# Nanobody swaps against a Rhizopogon kinase domain protein

The target is a protein kinase domain-containing protein from Rhizopogon.

Target sequence: MILEFTTPSYLTTSIRGNIRWAAPELFEVPEDDDENEAAPLLSIECDIYSFGSITLQVLTCKVPYYNVKKDHVVLEQVIRGKKPEPPKELQIALVHWEFIERCWLSRSHRPTVGEVVVFVAREL

Starting nanobody, numbered sequentially rather than by an antibody scheme: QLQLVESGGGLVQAGGSMRLSCAASGSISSSNMGWHRQAPGKQRELVAAIARGVAMTDDSVKGRFTISRDNTKNTVYLQMNSLKVEDTAVYYCARMGSYRDPEEYWGQGTQVTVSS

In silico complex, binder last:
């Protein structure tokens, strides 16, 4: 995924097909408006965010925002910063849930790739 | 405060087309915009949204409605084709809140009436 980050058309198509896993900053206009080349669109931090949402999906067998049926409503929730919720009847181990929530923090506070690798090796 | 003014509504025959416009009093280039509608006796519903380069529409209008934005005119459009009687509603333009800017702004609405 990181190797694809320089392709604007790929970003647009990927976002439309994957809105439920997308980081909210993908929908922000870059601060430097004149820097138009496919701004660093699918950054590593966006992939870490998506990893958190995929981990939730794997643990619950439900897509992120499973309780919201319409994709355009999901888009609205994503841009507002609302995070996916697990089903209430399902218990998720605290260590897993805490790591998922870290993946959804602001960009600079998300886990590094190394931390993700350790998490996968030890906890999944 | 950002003001939004809708225009372009009115009476149209079923099968016809209409374009709604939403003029903003300030820049909307960094904003997430949406069109909502409220039919008589129904709840207001989001029918189209545009965020950055991603536009999405409700399934009930898929292929018939298109949302677009002209940032140089601070205007959002809703192109409505193949109109049906059930599309009759008041249509509202909104600047949707985001995690960085949670305030919402709404227009006063424009009536669209589709006659058979």
């Amino acid at each position: 995924m990181i190797l694809e980050f320089t392709t604007p058309s790929y970003l647009t198509t990927s976002i439309r097909g994957n809105i439920r896993w997308a980081a909210p900053e993908l929908f922000e206009v870059p601060e430097d408006d004149d820097e138009n080349e496919a701004a660093p669109l699918l950054s590593i931090e966006c992939d870490i965010y998506s990893f958190g949402s995929i981990t939730l999906q794997v643990l619950t067998c439900k897509v992120p925002y499973y309780n919201v049926k319409k994709d355009h409503v999901v888009l609205e929730q994503v841009i507002r910063g609302k995070k996916p919720e697990p089903p209430k009847e399902l218990q998720i181990a605290l260590v897993h849930w805490e790591f998922i929530e870290r993946c959804w923090l602001s960009r600079s506070h998300r886990p590094t790739v190394g931390e993700v690798v350790v998490f996968v090796a030890r906890e999944l | 405060q950002l003001q939004l003014v809708e225009s372009g509504g009115g009476l149209v025959q079923a099968g016809g087309s209409m374009r709604l416009s939403c003029a903003a009093s300030g820049s909307i280039s960094s904003s997430n915009m949406g069109w909502h509608r409220q039919a008589p006796g129904k709840q207001r519903e989001l029918v189209a949204a545009i965020a950055r380069g991603v536009a999405m529409t409700d399934d009930s209008v898929k292929g018939r409605f298109t949302i677009s934005r002209d940032n140089t005119k601070n205007t959002v459009y809703l192109q409505m084709n193949s109109l049906k009687v059930e599309d009759t509603a008041v249509y509202y333009c909104a600047r949707m809140g985001s995690y960085r800017d949670p305030e919402e702004y709404w227009g006063q609405g424009t009536q669209v009436t589709v006659s058979s």

Every structure and every effect on binding described here comes from computation, not measurement.

## E104D

What does shortening an acidic side chain in CDR3 do?

Prediction: E104D is expected to be a stronger binder than the start and is carried forward. Asp104 keeps the salt bridge to target Arg80, though not the packing, and no longer sits near target Glu76. The shorter acid may fit this charged patch better.

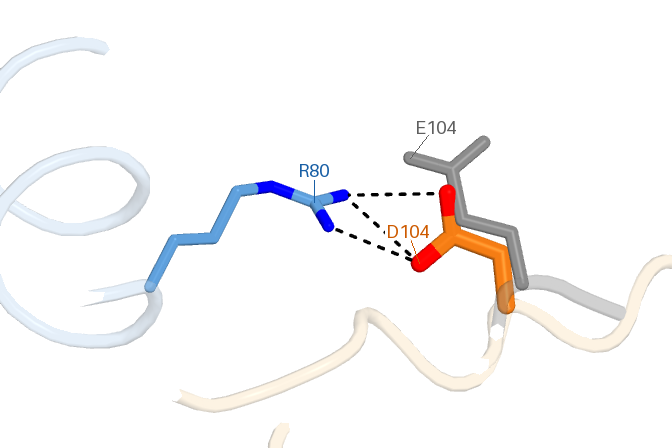
E104D beside target Arg80, with the old side chain gray, the new one orange and target residues blue. The close-ups each come from a single predicted structure, whose polar contacts are dashed; the text follows the consensus of the predictions, so the two can differ.

## M96I/S98N

How do two further CDR3 swaps fare?

Prediction: M96I/S98N comes out ahead, and both swaps are kept. Met96 rests against target Glu76, whereas Ile96 only grazes that area. Asn98 lies against target Ile79, as serine does. These contacts do not explain the gain.

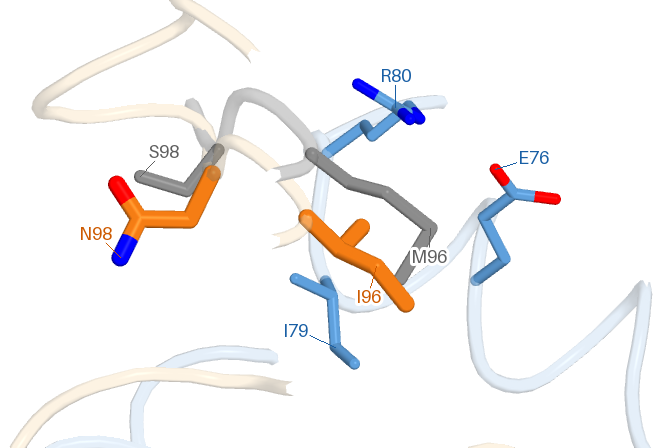
M96I/S98N with target Glu76, Ile79 and Arg80.

## R52T/V54F

What if CDR2 takes a threonine and a phenylalanine?

Prediction: With R52T/V54F, the modelled interaction gets much weaker. Arg52's hydrogen bonds to the target backbone at Leu26 and Glu28 give way to one at Val29. Phe54 touches more of the target than valine does, so added contact is no guarantee of improvement.

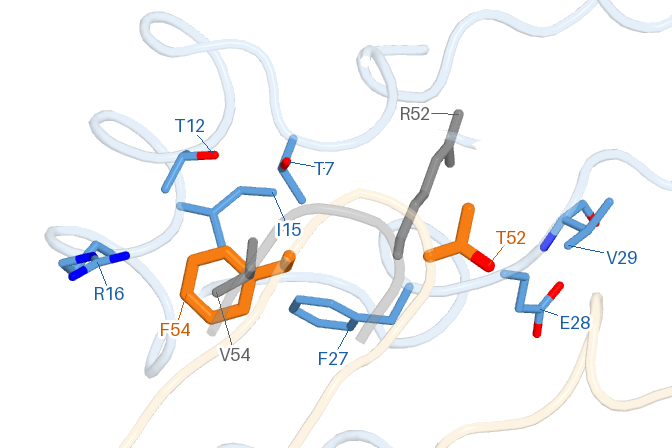
R52T/V54F with target Ile15, Phe27, Glu28 and Val29.

## V54S/A55Q

How do polar residues at binder positions 54 and 55 compare?

Prediction: V54S/A55Q comes out far behind the best design so far. Ser54 keeps target Phe27 but loses Thr12 and Ile15, and Gln55 lacks alanine's backbone hydrogen bond to target Arg16. Either loss could contribute.

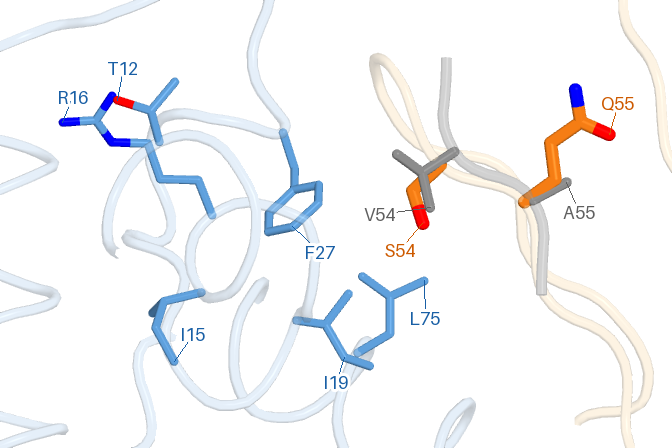
V54S/A55Q with target Thr12, Ile15, Arg16 and Phe27.

## G97A/Y99E

What happens when CDR3 gains a methyl group and trades a ring for an acid?

Prediction: G97A/Y99E comes out about level and is not kept. Tyr99 touches target Pro24 and hydrogen-bonds to Glu28 and the Ile79 backbone, while Glu99 lies against target Gly81. Ala97, like glycine, makes little contact.

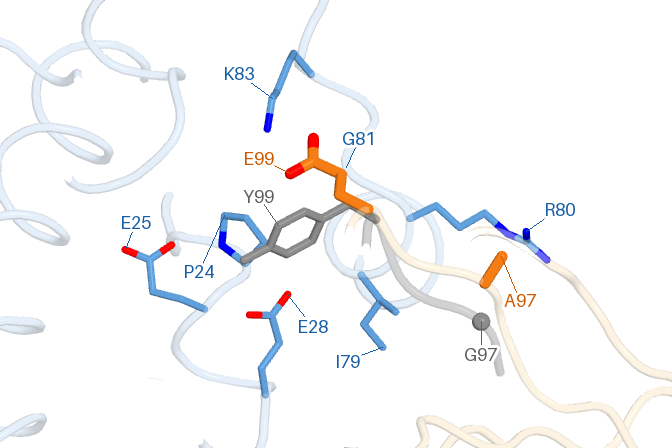
G97A/Y99E with target Pro24, Glu28, Ile79 and Gly81.

## T57Y/Y99E

And if that acid is paired with a tyrosine in CDR2?

Prediction: T57Y/Y99E leaves the modelled interaction about the same and is set aside. Glu99 forms a salt bridge with target Lys83, perhaps offsetting the one lost between binder Arg100 and target Glu28. Binder position 57 only brushes target His72 either way.

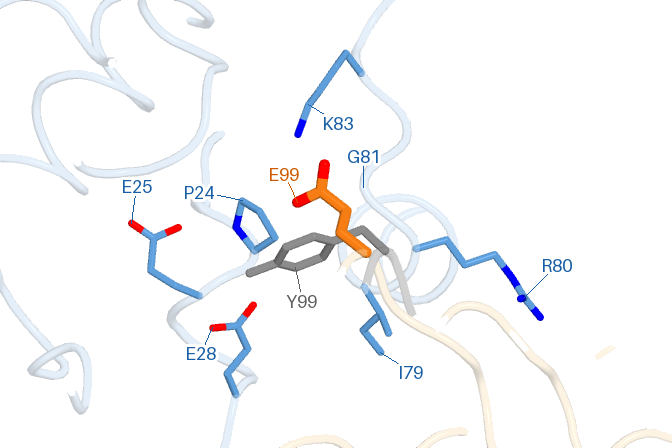
Y99E with target Glu28, Gly81 and Lys83.

## V54Y/M56Y

What do two tyrosines do in CDR2?

Prediction: V54Y/M56Y is expected to be a weaker binder. Tyr54 leaves target Thr12, Ile15 and Phe27 for Leu75, and Tyr56 retains only His72 of methionine's target partners. The nanobody shifts, and its Leu46 loses a backbone hydrogen bond to target His72, suggesting that the site cannot fit both rings.

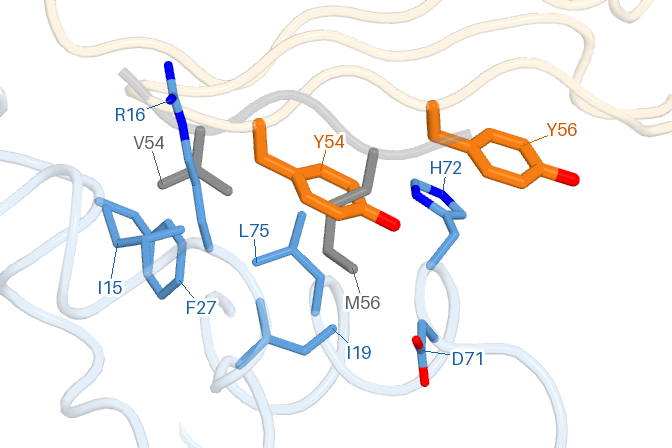
V54Y/M56Y with target Ile15, Phe27, His72 and Leu75.

## N32P/N98T

What comes of replacing asparagines in CDR1 and CDR3?

Prediction: N32P/N98T comes out ahead and becomes the best design so far. Both positions still touch target Ile79, and binder Ile96 now meets target Arg80. Less polar side chains may suit the hydrophobic Ile79, though neither swap can be credited alone.

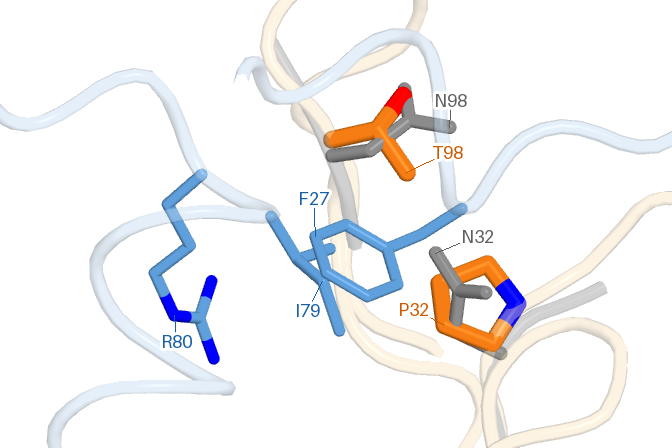
N32P/N98T with target Phe27, Ile79 and Arg80.

## D104E

What if glutamate returns to binder position 104?

Prediction: D104E makes the modelled interaction weaker, so aspartate stays. Glu104 keeps the salt bridge to target Arg80 and adds packing against it. The shorter acid is again preferred, for reasons these contacts do not reveal.

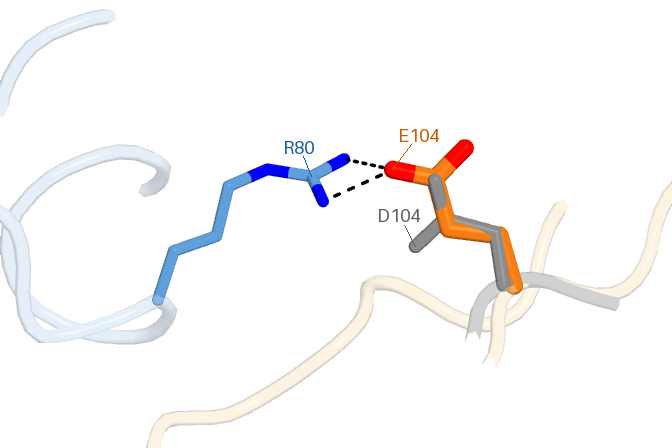
D104E beside target Arg80.

## Y99T

What does threonine do at binder position 99?

Prediction: Y99T is expected to bind about as well as the best design so far and is not kept. Thr99 gives up tyrosine's packing on target Pro24 and its hydrogen bonds to target Glu28 and Ile79, leaving only glancing contact. Those links seem to contribute little on balance.

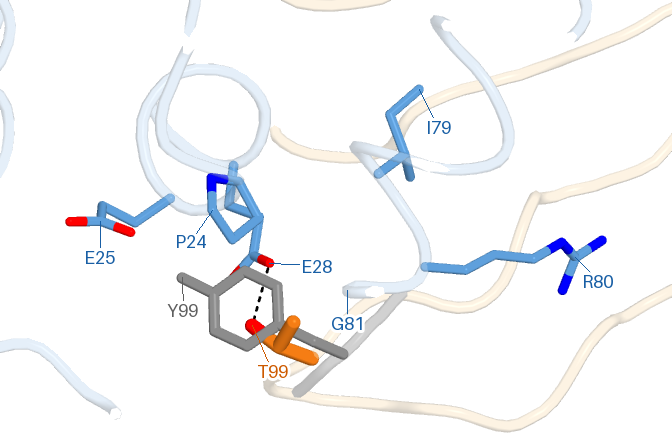
Y99T with target Pro24, Glu28 and Ile79.

## D58Y

How does a ring compare with an acid at binder position 58?

Prediction: D58Y is expected to be a much weaker binder. Tyr58 still lies against target Lys70 and His72, but the salt bridge to the first and the hydrogen bond to the second are gone, as is binder Leu46's backbone bond to His72. Packing apparently cannot replace those polar links.

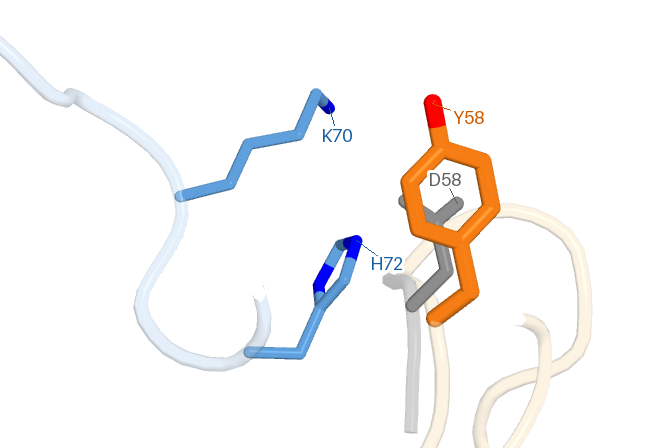
D58Y with target Lys70 and His72.

## R52F/G97D

What follows from a ring in CDR2 and an extra acid in CDR3?

Prediction: R52F/G97D falls far behind. Arg52 stretches along target Phe27 to Pro30 and reaches Leu41, while Gly97 skims target Ile79 and Arg80. The mutant cannot be placed reliably on the target, so the cause stays open.

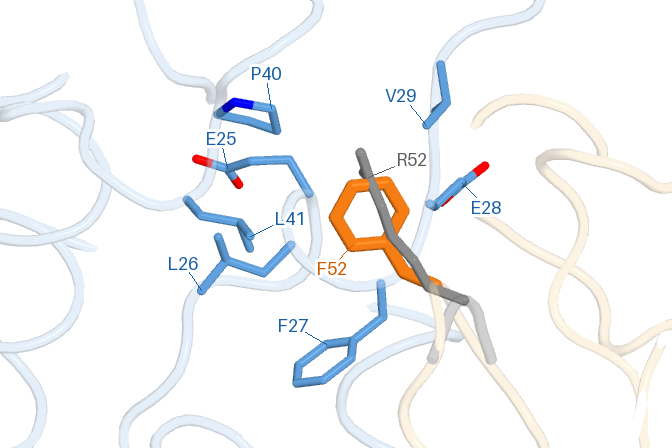
R52F with target Phe27, Glu28, Val29 and Leu41.

## R52S/T57H

How does CDR2 respond to serine and histidine?

Prediction: R52S/T57H roughly ties with the best design so far and is not adopted. Ser52 hydrogen-bonds to the target backbone from Leu26 to Val29, and binder Ser29 and Gly53 gain bonds to target Glu31. These may make up for arginine's reach. His57 remains peripheral.

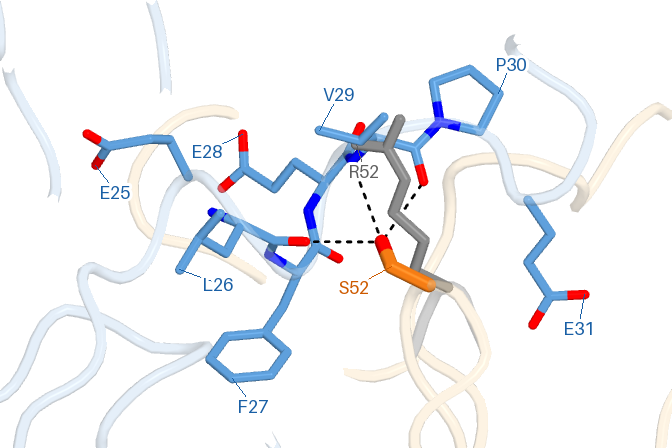
R52S with target Leu26, Phe27, Glu28 and Val29.

## T98D/D104W

What if CDR3 gains one aspartate and trades another for tryptophan?

Prediction: The modelled interaction gets much weaker with T98D/D104W. No dependable bound arrangement emerges. Placing a charge beside target Ile79 and removing the salt bridge to target Arg80 are both plausible causes.

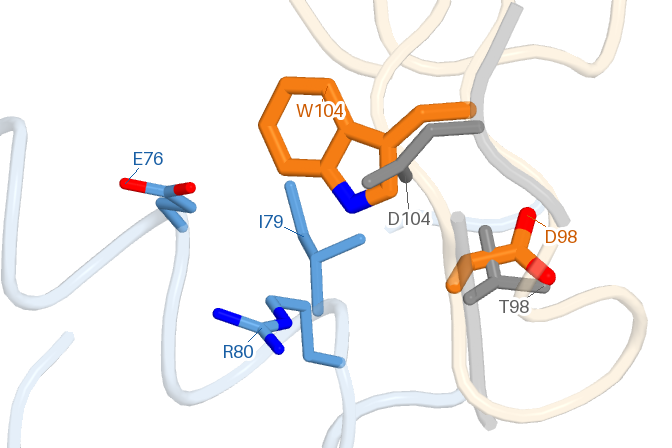
T98D/D104W with target Glu76, Ile79 and Arg80.

## M56S/T98Q

How do serine in CDR2 and glutamine in CDR3 fare together?

Prediction: M56S/T98Q comes out far behind. Ser56 gains a hydrogen bond to the backbone of target His72 but loses methionine's contact with target Asp71 and Leu75. Gln98 still rests on target Ile79. The lost packing may be responsible, though neither swap is tested alone.

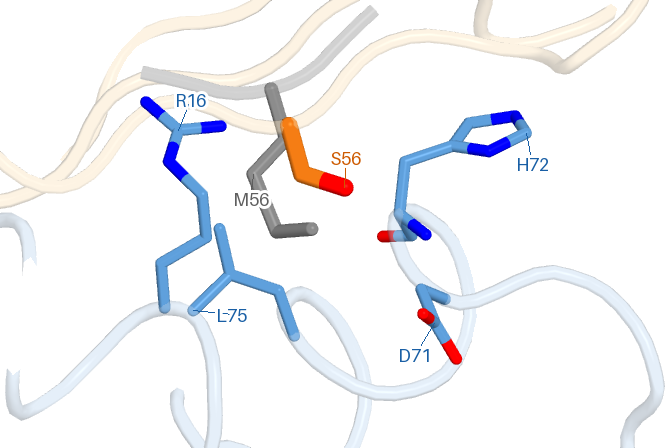
M56S with target Asp71, His72 and Leu75.

## A55P/Y99R

What about proline at binder position 55 and arginine at 99?

Prediction: A55P/Y99R is expected to be a weaker binder. Pro55 gains packing and a backbone hydrogen bond with target Arg16, and Arg99 forms salt bridges with target Glu25 and Glu28. Binder Ile96 parts from target Arg80, but the otherwise attractive contacts leave the decline unexplained.

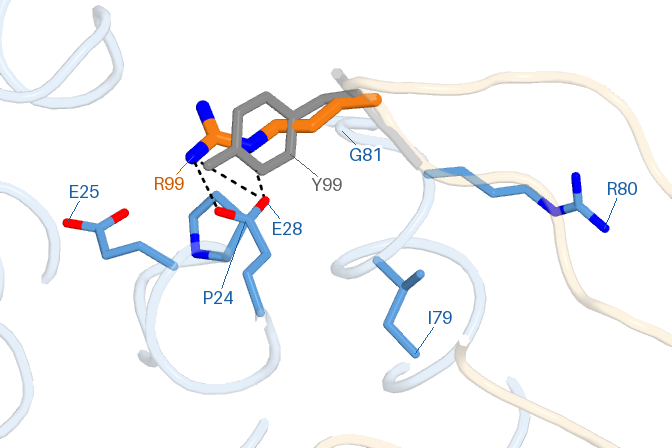
Y99R with target Pro24, Glu25, Glu28 and Ile79.

## I96K/Y99T

What happens when CDR3 takes both a lysine and a threonine?

Prediction: With I96K/Y99T, the modelled interaction gets much weaker. Y99T alone changes little, which points to the lysine. Lys96 forms a salt bridge with target Glu76 but sits near the positive target Arg80, while binder Asp104 ends up close to Glu76. Repulsion between like charges may outweigh the new bridge.

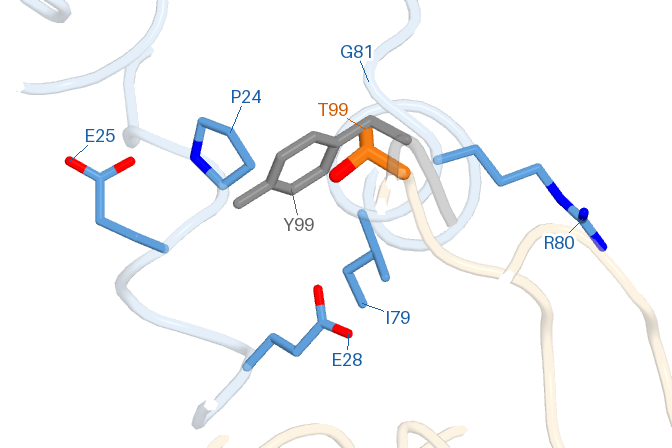
Y99T with target Pro24, Glu28, Ile79 and Arg80.

## A55W

How does tryptophan compare with alanine at binder position 55?

Prediction: A55W comes out about even and is not kept. Alanine only brushes target Arg16, and Trp55 hydrogen-bonds to it through the backbone, with no packing from the ring. Added packing by binder Val54 and Met56 may balance binder Tyr99's loss of contact with target Glu28.

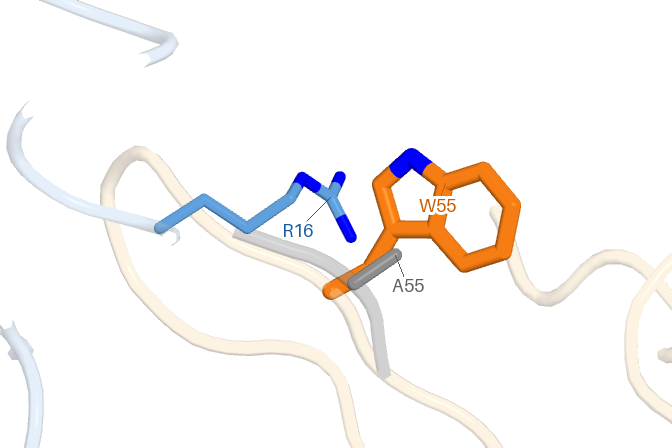
A55W beside target Arg16.

## N32P/M96I/S98T/E104D

Which design leads overall?

Prediction: The nanobody carrying N32P/M96I/S98T/E104D is the best of the series. It is expected to be a much stronger binder than the start, and its interface is modelled with confidence.

Final sequence: QLQLVESGGGLVQAGGSMRLSCAASGSISSSPMGWHRQAPGKQRELVAAIARGVAMTDDSVKGRFTISRDNTKNTVYLQMNSLKVEDTAVYYCARIGTYRDPEDYWGQGTQVTVSS

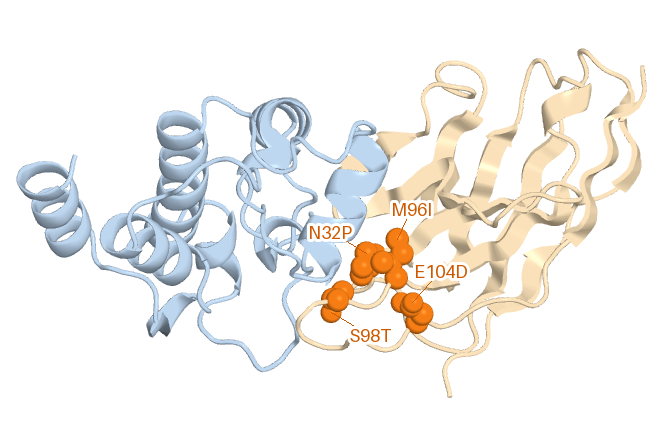
The whole final complex, with the target pale blue, the binder pale orange and the N32P/M96I/S98T/E104D side chains as orange spheres.

## What does this target want from a binder?

The predictions favor two acidic anchors on the binder: Asp58 against target Lys70 and His72, and aspartate rather than glutamate at 104 against target Arg80. They also favor moderately sized hydrophobic side chains in CDR2, with Val54 on target Ile15 and Phe27 and Met56 on target His72 and Leu75.

Binder position 52 does best with arginine or serine hydrogen-bonding to the target backbone around Glu28, while the double mutants with threonine or phenylalanine there fall far behind. Uncharged Pro32, Ile96 and Thr98 appear to suit the target helix at Ile79 and Arg80. Binder positions 55, 57 and 99 tolerate several substitutions, though not every combination.

The predictions argue against replacing either acidic anchor with a ring or putting lysine at binder position 96. Less certainly, because the swaps come in pairs, they disfavor rings or serine at 54 and 56 and acids at 97 and 98.